# Designing a Small Binder for AtoC: Strand Pairing, Greasy Contacts and a Polar Rim

## The chemical problem

The target is AtoC, a bacterial regulator of transcription, or one domain of it. The site brings together three kinds of surface. Two target strands, around Arg113 to Thr118 and Ile144 to Leu148, offer backbone that another strand can pair with. Between and beside them lie greasy side chains such as Val16, Leu20, Val142 and Leu146. Around these sit polar and charged groups, including Lys22, Asn23 and Arg113. A binder has to satisfy all three surfaces at once.

Target sequence: MKILISGETGTGKELVARALHKNSGRSGEMVSVNCAAMPENLLESELFGHEKGAFTSAEARRIGKFERAHKGTLFLDEIGEMPLSMQPKLLRAIEDNQIERIGGEKPILVDVRIVVATNRDLAEAVRDGTFREDLYYRLNVVPISLPLLSERQGGY

The starting design has 63 residues: a strand near its front end, then two helices.

Starting binder sequence: QSSFTLFVTNVDDEDEREKILYMRDKLQEAFREAEERGEELTDEEMYETALAAIKEFRALKAQ

Here is the predicted structure of the unmutated complex.
Amino acid sequence: MKILISGETGTGKELVARALHKNSGRSGEMVSVNCAAMPENLLESELFGHEKGAFTSAEARRIGKFERAHKGTLFLDEIGEMPLSMQPKLLRAIEDNQIERIGGEKPILVDVRIVVATNRDLAEAVRDGTFREDLYYRLNVVPISLPLLSERQGGY
Amino acid sequence: QSSFTLFVTNVDDEDEREKILYMRDKLQEAFREAEERGEELTDEEMYETALAAIKEFRALKAQ
């Protein structure tokens, strides 16, 4: 079952994810990525890594954040901003516990607790065609809806 | 009112799910109580509430 918490930028929702990670019994690290913080091709390589020669500027193998979070937690902030083209890869990671590096064909087994956050209405994104319905249902288990932080709360 | 949403995957058993739901309920209660006081939960209070809820849940299950 998945817990849904939506909110504004970074600090509070990341801290909730960290509380869950620290008490998960998982031995790996918590690794964070903001899906809105970089262009699609950089985001894909950040998450999944790439093999040497996977694209024009891929001069060396890169180990992605999924692999770095093995036996730990991967926190994906602003999941509503994930490009539609990457969403099937995320779904496979959730369902099959495996990923592939860009330019690789061998599945890599990963044991990762994935925690995603959004301040967008994902049901609306499904209706608009910018978010996959199958991924939405795999993510939408128990929403945690908490108010967005104001400026008075710690200056945010 | 706006909110934020968190999804958690790889939740392998019922006790883990119950723990997460317990934490959710305690966080929602803390936000409601702060709103009644005309206040907002700080990031530190949010984190401490989550941790306290998890500790409390573990103590309840140990009984």
């Amino acid at each position: 079952m998945k817990i849904l918490i939506s909110g504004e930028t970074g600090t509070g929702k990341e801290l909730v994810a960290r509380a869950l990670h620290k008490n998960s019994g998982r031995s790996g690290e918590m690794v964070s990525v903001n899906c809105a913080a970089m262009p699609e091709n950089l985001l894909e390589s950040e998450l999944f890594g790439h093999e040497k020669g996977a694209f024009t500027s891929a001069e060396a193998r890169r180990i992605g954040k999924f692999e770095r979070a093995h036996k730990g937690t991967l926190f994906l902030d602003e999941i509503g901003e994930m490009p539609l083209s990457m969403q099937p890869k995320l779904l496979r990671a959730i369902e099959d516990n495996q990923i592939e590096r860009i330019g690789g064909e061998k599945p890599i087994l990963v044991d990762v607790r994935i925690v995603v956050a959004t301040n967008r209405d994902l049901a609306e994104a499904v209706r608009d065609g910018t978010f996959r319905e199958d991924l939405y249902y795999r993510l939408n288990v128990v929403p945690i809806s908490l108010p967005l932080l104001s400026e008075r709360q710690g200056g945010y | 009112q706006s909110s934020f949403t968190l999804f958690v995957t790889n939740v392998d058993d019922e006790d883990e799910r119950e723990k997460i739901l317990y934490m959710r309920d305690k966080l929602q209660e803390a936000f409601r109580e702060a709103e009644e006081r005309g206040e907002e939960l700080t990031d530190e209070e949010m984190y401490e509430t989550a941790l306290a809820a998890i500790k409390e849940f573990r103590a309840l299950k140990a009984q």

The strand, residues 2 to 8, paired with both target strands. Phe4, Leu6 and Phe7 added side-chain contacts. Helix 1 laid Met23, Arg24, Leu27 and Phe31 over the greasy surface, and helix 2 ran along the target helix that carries Leu15, Ala19 and Asn23.

The structures and the binding outcomes below are all computed from modelled complexes; none was measured. Each step was compared with the reference, meaning the best design so far, and a change was carried forward only when the step replaced the reference.

## Step 1: arginine in place of Leu21, aspartate in place of Leu51

Leu21, on helix 1, touched the target's Val142. Leu51, on helix 2, rested against the target's Ala19.

With both changes in place, the target was predicted to be engaged better than by the reference. Arg21 kept only a loose contact with Val142, while Asp51 formed a hydrogen bond to Asn23. Nearby, the binder's Arg17 gained contact with Val142, but its Lys55 came close to Lys22, a like charge. A likely reason is that a polar side chain suits the neighbourhood of Asn23 better than leucine does, though the two changes were not separated. Both were carried forward.

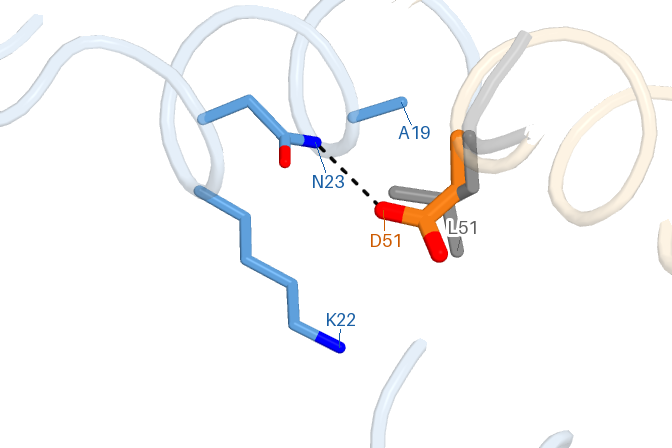
Aspartate in place of the binder's Leu51, with the target's Ala19, Lys22 and Asn23; the old side chain is gray, the new one orange and the target's residues blue. Each close-up shows one of several predicted models, with close polar atoms joined by dashes; the discussion ignores those that don't recur across predictions.

## Step 2: isoleucine in place of Val8, lysine in place of Arg58

Val8, near the end of the strand, touched the target's Arg113 and Val115. Arg58, late in helix 2, formed a hydrogen bond to Asn23.

This variant was built from the reference. Toward the target, it was predicted to be neither stronger nor weaker. Ile8 added contacts with Leu20 and Ile144, but the binder's Leu6 lost its own contact with Ile144. Lys58 still bonded to Asn23, now through its backbone. Both changes were conservative, which probably explains the small effect. The reference stayed as it was.

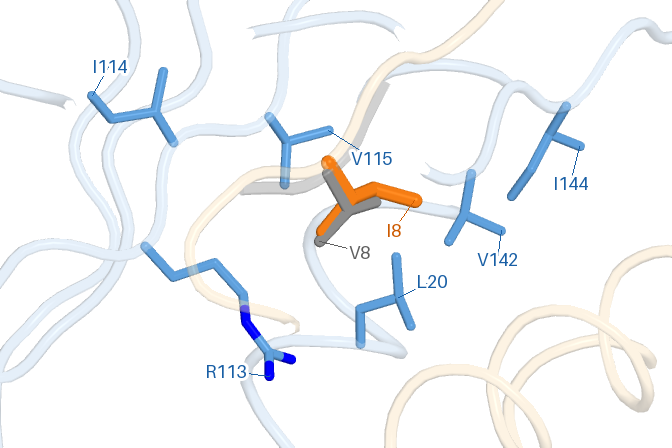
Isoleucine in place of the binder's Val8, with the target's Leu20, Arg113, Ile114, Val115, Val142 and Ile144.

## Step 3: alanine in place of Thr9, methionine in place of Lys19

Thr9, in the loop after the strand, paired with Ile114 through its backbone, and its side chain made another hydrogen bond to that residue's backbone. It also touched Ile114 and Leu139. Lys19, on helix 1, bonded to the backbone of Asn23.

Following these changes, the binder–target complex was predicted to show improved binding. Ala9 kept the backbone pairing and touched Ile94 and Ile114. Met19 gave up the bond to Asn23 and settled against Leu20 instead, while Asn10 of the binder lost a hydrogen bond to Asp111. The gain came despite fewer hydrogen bonds, so greasy contact may count for more here, though which change mattered is unknown. Both were carried forward.

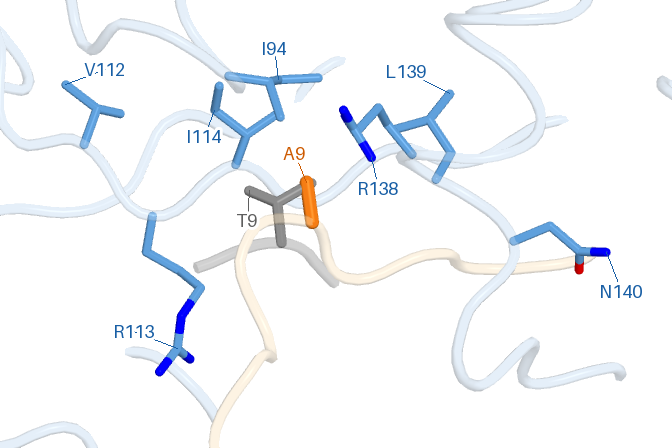
Alanine in place of the binder's Thr9, with the target's Ile94, Val112, Arg113, Ile114, Arg138, Leu139 and Asn140.

## Step 4: leucine in place of Ile20

Ile20, on helix 1, touched the target's Val142 and Ile144. This was a single change, so its effect could be read directly.

With leucine at position 20, the target was predicted to be engaged better than by the reference. The binder's Leu20 kept both contacts and added one with the target's own Leu20. Leucine and isoleucine are equally greasy and differ only in shape, so a better fit is the likely reason. Small shifts followed elsewhere: Asp43 gained contact with Gly12 and Tyr47 with Arg18, and Leu6 exchanged Ala117 for Val115. The change was carried forward.

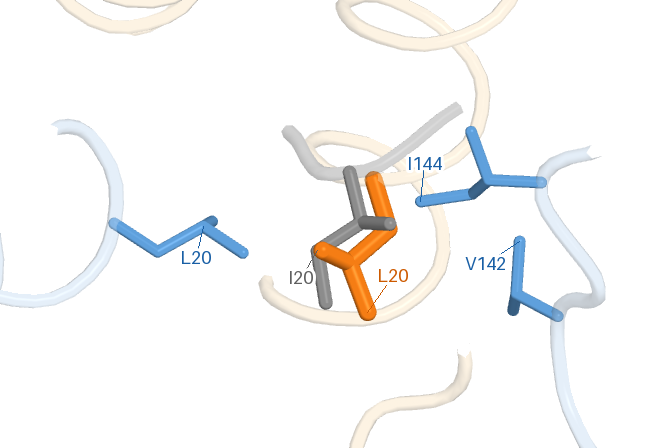
Leucine in place of the binder's Ile20, with the target's Leu20, Val142 and Ile144.

## Step 5: valine in place of Phe7, phenylalanine in place of Leu20

Phe7, on the strand, paired with Val116 through its backbone, while its ring touched Val116, Leu122, Leu139, Asn140 and Pro143. Leu20 was the residue introduced in the previous step.

This variant was built from the reference. Toward the target, it was predicted to be much the weaker binder. Val7 kept the backbone pairing but touched only Val116 and Leu139. Phe20 lost Ile144. Valine is probably too small to replace the ring at position 7, but the change at position 20 may share the blame. The reference stayed.

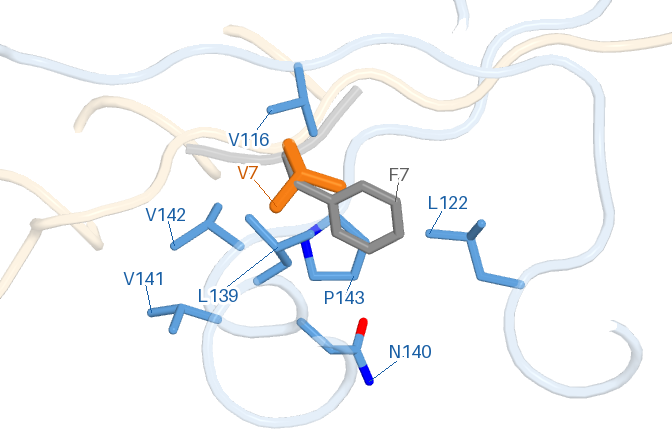
Valine in place of the binder's Phe7, with the target's Val116, Leu122, Leu139, Asn140, Val141, Val142 and Pro143.

## Step 6: threonine in place of Ser3

Ser3, on the strand, lay near Asn119, Leu146, Pro147 and Leu148 without firm contact with any of them.

Following this change, the binder–target complex was predicted to show unchanged binding. Thr3 made firmer contact with Leu146, and Ser2 of the binder gained a hydrogen bond to Glu151. The extra methyl group probably added too little contact to matter. The reference stayed.

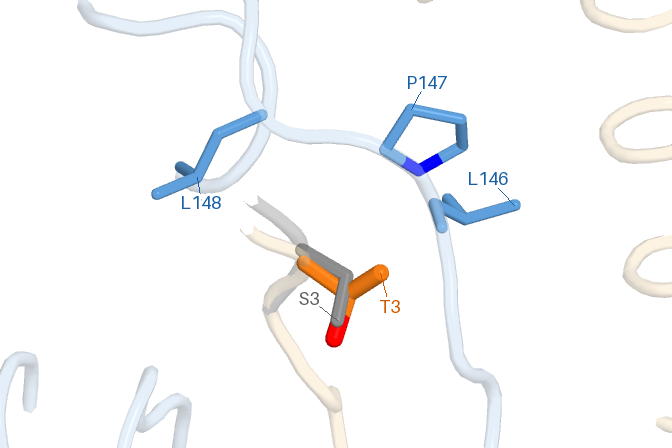
Threonine in place of the binder's Ser3, with the target's Leu146, Pro147 and Leu148.

## Step 7: isoleucine in place of Val8, lysine in place of Arg58, again

The pair from Step 2 was tried again on the newer reference. Val8 now had only loose contacts, among them Leu20, Arg113 and Val115. Arg58 touched Asn23 and bonded to its backbone.

With both changes in place, the target was predicted to be engaged as well as by the reference. Ile8 made firmer contact with Leu20, Arg113 and Val115, and Lys58 kept its hydrogen bond. Against that, the binder's Leu6 lost Val115 and Ile144, and Asp43 lost Gly12. The gains and losses may have cancelled. The reference stayed.

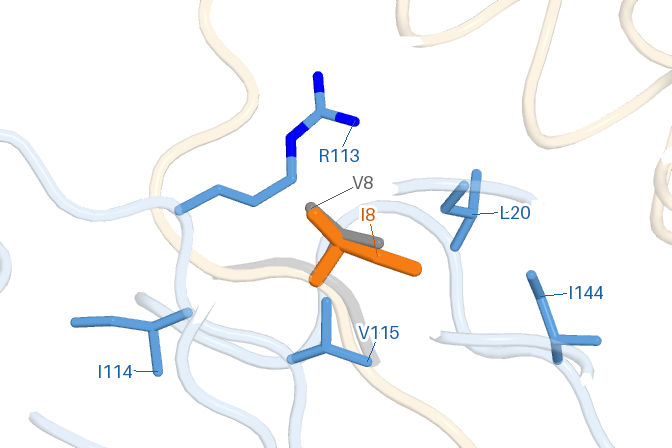
Isoleucine in place of the binder's Val8 on the newer reference, with the target's Leu20, Arg113, Ile114, Val115 and Ile144.

## Step 8: tyrosine in place of Phe7, asparagine in place of Asp43

Phe7 had the broad contacts described in Step 5. Asp43, at the start of helix 2, touched Gly12 and Leu15, and its side chain bonded to the backbone of Gly12.

This variant was built from the reference. Toward the target, it was predicted to be neither stronger nor weaker. Tyr7 kept every contact of the phenylalanine, as well as the backbone pairing. Asn43 moved its hydrogen bond to the backbone of Gly10 and stayed against Leu15. The likely reason is that an aromatic ring was preserved at position 7 and a hydrogen-bonding group at position 43. The reference stayed.

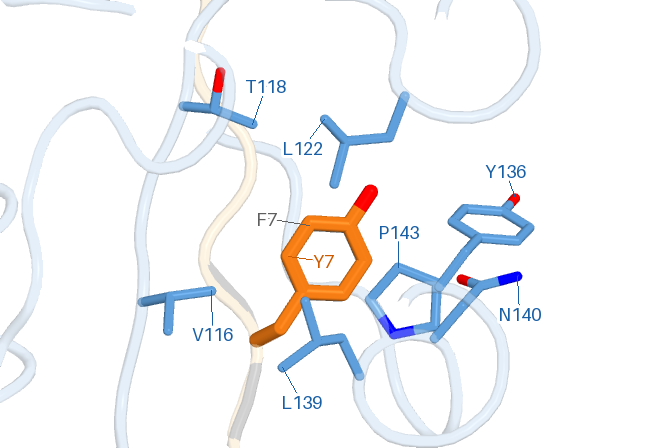
Tyrosine in place of the binder's Phe7, with the target's Val116, Thr118, Leu122, Tyr136, Leu139, Asn140 and Pro143.

## Step 9: proline in place of Glu40, lysine in place of Arg58

Glu40, in the loop between the helices, touched the target's Leu149. Arg58 had the contacts with Asn23 described in Step 7.

Following these changes, the binder–target complex was predicted to show unchanged binding. Pro40 had no lasting contact with the target, while Lys58 again kept its bond to the backbone of Asn23. Met46 gained Val16 and Asp43 lost Gly12. The single contact at position 40 was probably worth little. The reference stayed.

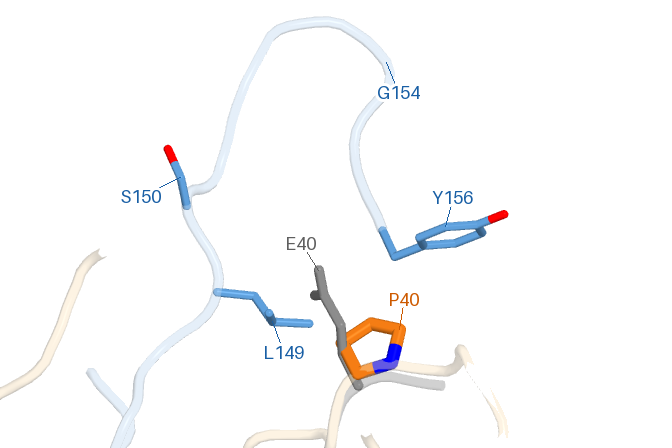
Proline in place of the binder's Glu40, with the target's Leu149, Ser150, Gly154 and Tyr156.

## Step 10: proline in place of Ser2

Ser2, at the outer end of the strand, paired with Leu148 through its backbone.

With proline at position 2, the target was predicted to be engaged as well as by the reference. Pro2 kept the backbone hydrogen bond and also touched the side chain of Leu148. Since the original interaction survived, an even result is unsurprising. The reference stayed.

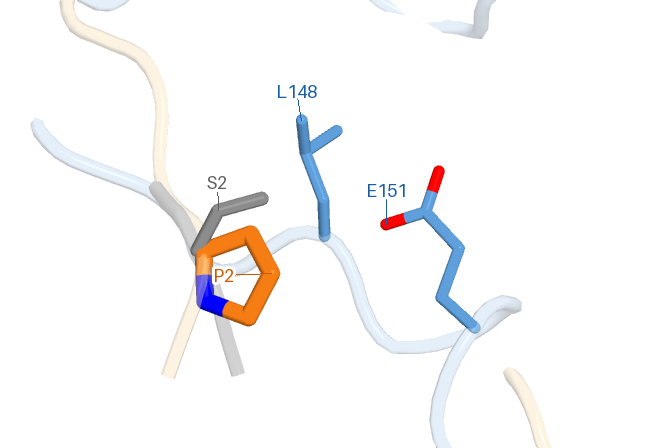
Proline in place of the binder's Ser2, with the target's Leu148 and Glu151.

## Step 11: phenylalanine in place of Leu6, lysine in place of Leu20

Leu6, in the middle of the strand, touched Val16, Val115 and Ile144 and paired with Ile144 through its backbone. The binder's Leu20 touched the target's Leu20, Val142 and Ile144.

This variant was built from the reference. Toward the target, it was predicted to be much the weaker binder. The modelling gave no dependable arrangement of the two proteins, so there are no new contacts to interpret. A charged lysine among greasy neighbours is a plausible cost, but the bulkier ring at position 6 could equally have contributed. The reference stayed.

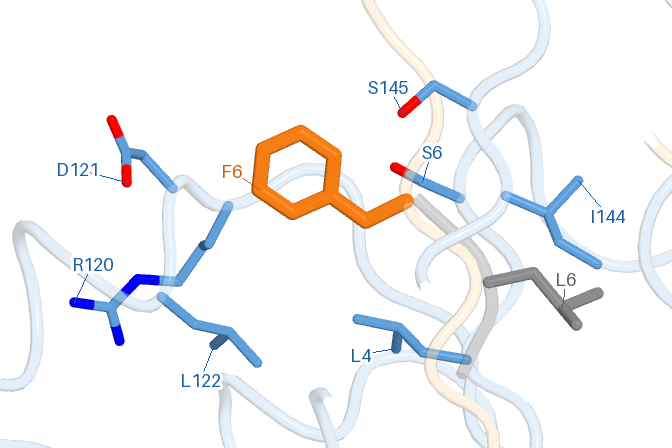
Phenylalanine in place of the binder's Leu6, with the target's Leu4, Ser6, Arg120, Asp121, Leu122, Ile144 and Ser145.

## Step 12: valine in place of Phe7, glutamate in place of Tyr47

Phe7 again supplied its ring and its backbone pairing. Tyr47, on helix 2, touched Met1, Leu15, Arg18 and Ala19.

Following these changes, the binder–target complex was predicted to show severely impaired binding. Val7 touched only Asn140 and Pro143 and lost its pairing with Val116. Glu47 formed a salt bridge with Lys22 but, of the tyrosine's contacts, kept only Leu15. The new charge pair evidently did not make up for the combined losses, which probably reflect two smaller or less greasy side chains. The reference stayed.

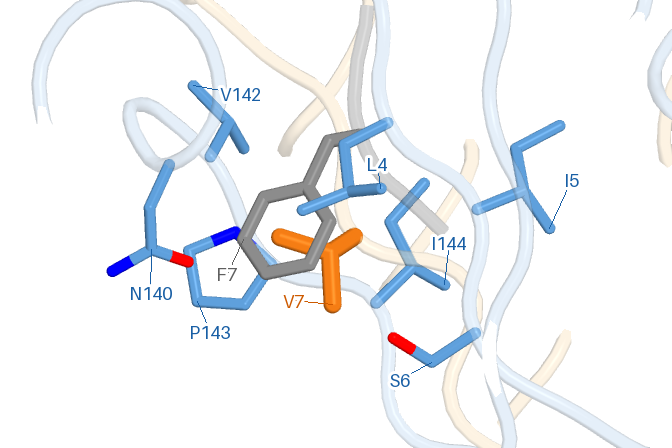
Valine in place of the binder's Phe7, with the target's Leu4, Ile5, Ser6, Asn140, Val142, Pro143 and Ile144.

## Step 13: lysine in place of Ser3, leucine in place of Tyr47

Ser3 had only its loose contacts, and Tyr47 the four described in Step 12.

With both changes in place, the target was predicted to be engaged worse than by the reference. Lys3 stayed as loosely placed as the serine. Leu47 kept Leu15 and Ala19 but lost Met1 and Arg18. Asp43 also lost its bond and contact with Gly12, although Asp51 gained a salt bridge with Lys22. Leucine lacks the tyrosine's larger ring, which may explain the lost contacts, though lysine was not tested alone. The reference stayed.

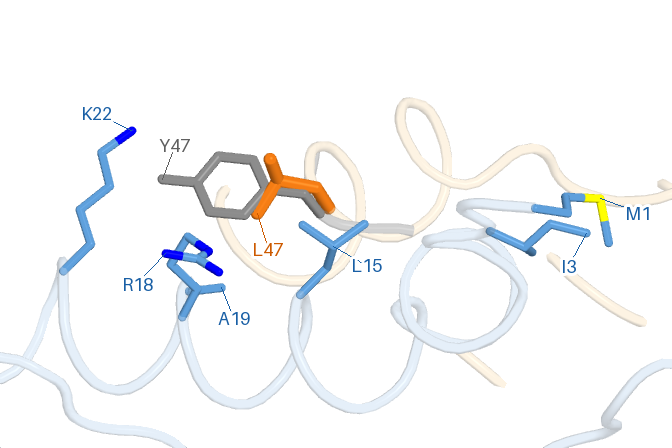
Leucine in place of the binder's Tyr47, with the target's Met1, Ile3, Leu15, Arg18, Ala19 and Lys22.

## Step 14: serine in place of Gln28, phenylalanine in place of Ile54

Gln28, on helix 1, bonded through its side chain to the backbone of Ser145. Ile54, on helix 2, touched Ala19, Leu20 and Asn23.

This variant was built from the reference. Toward the target, it was predicted to be the weaker binder. Ser28 had no lasting contact. Phe54 kept all three of the isoleucine's, but the binder's Met19, Leu20 and Met23 all lost contact with the target's Leu20. The bulkier ring may have disturbed that packing, and the shorter serine gave up a hydrogen bond; the two effects cannot be told apart. The reference stayed.

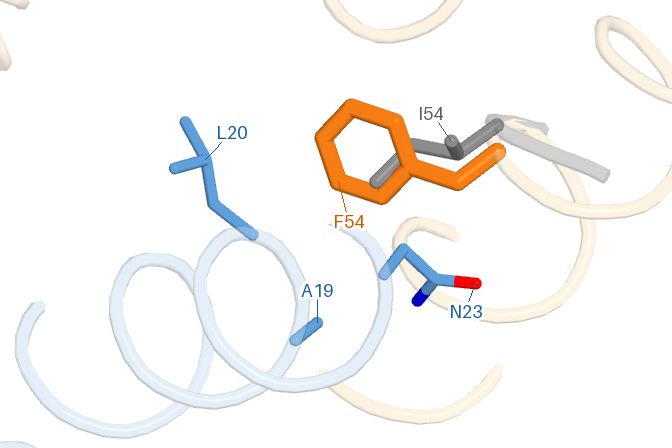
Phenylalanine in place of the binder's Ile54, with the target's Ala19, Leu20 and Asn23.

## Step 15: proline in place of Leu6, isoleucine in place of Met46

Leu6 combined greasy contacts with backbone pairing to Ile144. Met46, on helix 2, touched Gly12.

Following these changes, the binder–target complex was predicted to show severely impaired binding. The binder shifted on the target. Pro6 touched only Thr118, and the backbone pairings of Ser2 with Leu148 and Phe4 with Leu146 were lost as well. Ile46 still touched Gly12. Proline lacks the backbone N–H that other residues can use in strand pairing, which is a likely reason, though Met46 had changed too. The reference stayed.

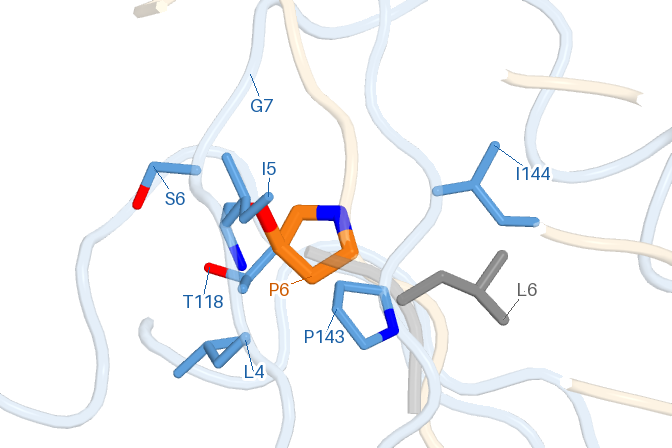
Proline in place of the binder's Leu6, with the target's Leu4, Ile5, Ser6, Gly7, Thr118, Pro143 and Ile144.

## Step 16: lysine in place of Gln1, serine in place of Ala50

Gln1, at the front end of the binder, lay loosely near Leu148 and Leu149. Ala50, on helix 2, was loosely placed near Val16 and Ala19.

With both changes in place, the target was predicted to be engaged as well as by the reference. Lys1 had no lasting contact, and Ser50 stayed where the alanine had been. Phe4 lost its contact with Pro147. Neither original residue held the target firmly, so there was probably little to lose. The reference stayed.

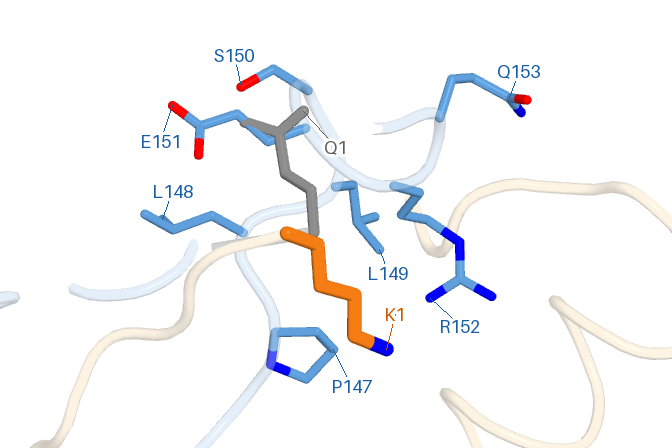
Lysine in place of the binder's Gln1, with the target's Pro147, Leu148, Leu149, Ser150, Glu151, Arg152 and Gln153.

## Step 17: aspartate in place of Arg17, leucine in place of Arg24

Arg17, on helix 1, lay against Val141 and Val142. Arg24, two turns further along, touched Ile144.

This variant was built from the reference. Toward the target, it was predicted to be far the weaker binder. Asp17 lost both valines, while Leu24 kept Ile144. Thr5 and Gln28 lost hydrogen bonds to Ser145, and Ala9 lost contact with Ile114. Asp51 gained a salt bridge with Lys22. Aspartate is shorter than arginine, which may explain the lost valines, but the contacts do not fully account for so large a drop. The reference stayed.

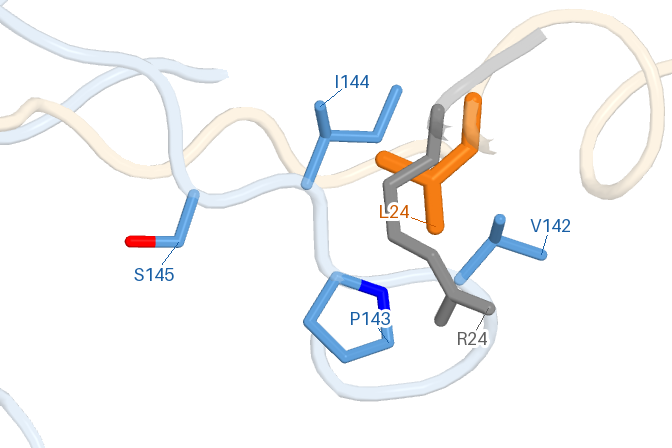
Leucine in place of the binder's Arg24, with the target's Val142, Pro143, Ile144 and Ser145.

## Step 18: alanine in place of Leu6, tyrosine in place of Glu40

Leu6 had the contacts described in Step 11, and Glu40 touched Leu149.

Following these changes, the binder–target complex was predicted to show impaired binding. Ala6 kept the backbone pairing with Ile144 but lost the side-chain contacts with Val16, Val115 and Ile144. Tyr40 still touched Leu149. Leu27 lost Val16, and Asp43 lost Gly12. Alanine is probably too small to fill the space leucine occupied, though tyrosine was not tested separately. The reference stayed.

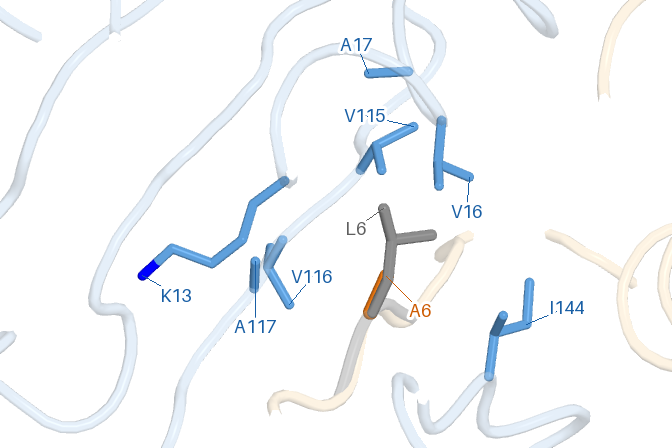
Alanine in place of the binder's Leu6, with the target's Lys13, Val16, Ala17, Val115, Val116, Ala117 and Ile144.

## The best design

The best design was the reference set in Step 4. It carries Ala9, Met19, Leu20, Arg21 and Asp51, and it was predicted to bind far better than the starting design.

Final binder sequence: QSSFTLFVANVDDEDEREMLRYMRDKLQEAFREAEERGEELTDEEMYETADAAIKEFRALKAQ

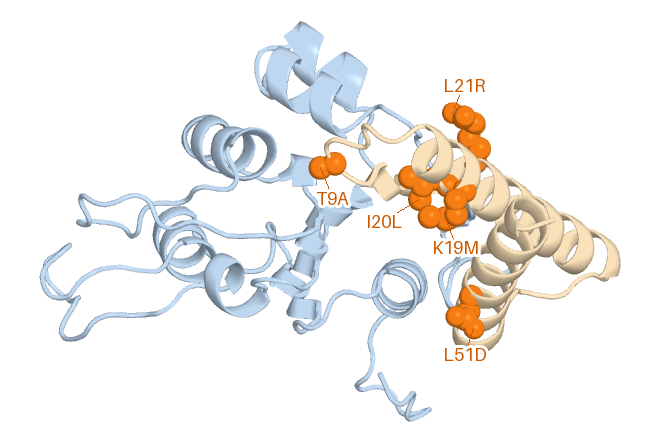
The whole final complex, with the target in pale blue, the binder in pale orange, and the side chains that differ from the start shown as orange spheres.

## What this target wants from a binder

The predictions favor a strand that pairs with both target strands and keeps large greasy side chains along it. Position 7 favors an aromatic ring: tyrosine did as well as phenylalanine, while both designs with valine fell far behind, each with a second change. Position 6 favors leucine. Alanine, phenylalanine and proline there all came with losses, again never alone. Proline was tolerated at position 2, at the strand's outer end, but it is best avoided in the middle.

On helix 1, the predictions favor leucine at position 20, the clearest lesson because it was tested alone. Phenylalanine and lysine there both appeared in much weaker designs. Methionine at 19 belonged to an improved pair, as did alanine at 9. Keeping Arg17 and Gln28 is prudent, since designs that lost them did worse.

On helix 2, tyrosine at 47 looks valuable for its broad contact, and isoleucine at 54 looks safer than phenylalanine. Close to Asn23 and Lys22, a polar or acidic residue such as Asp51 is favored, and position 58 accepts arginine or lysine equally. A new salt bridge should not be bought with greasy contact, as glutamate at 47 suggests. Positions 1, 3 and 8 left the predictions largely unmoved by modest changes, so effort is better spent elsewhere.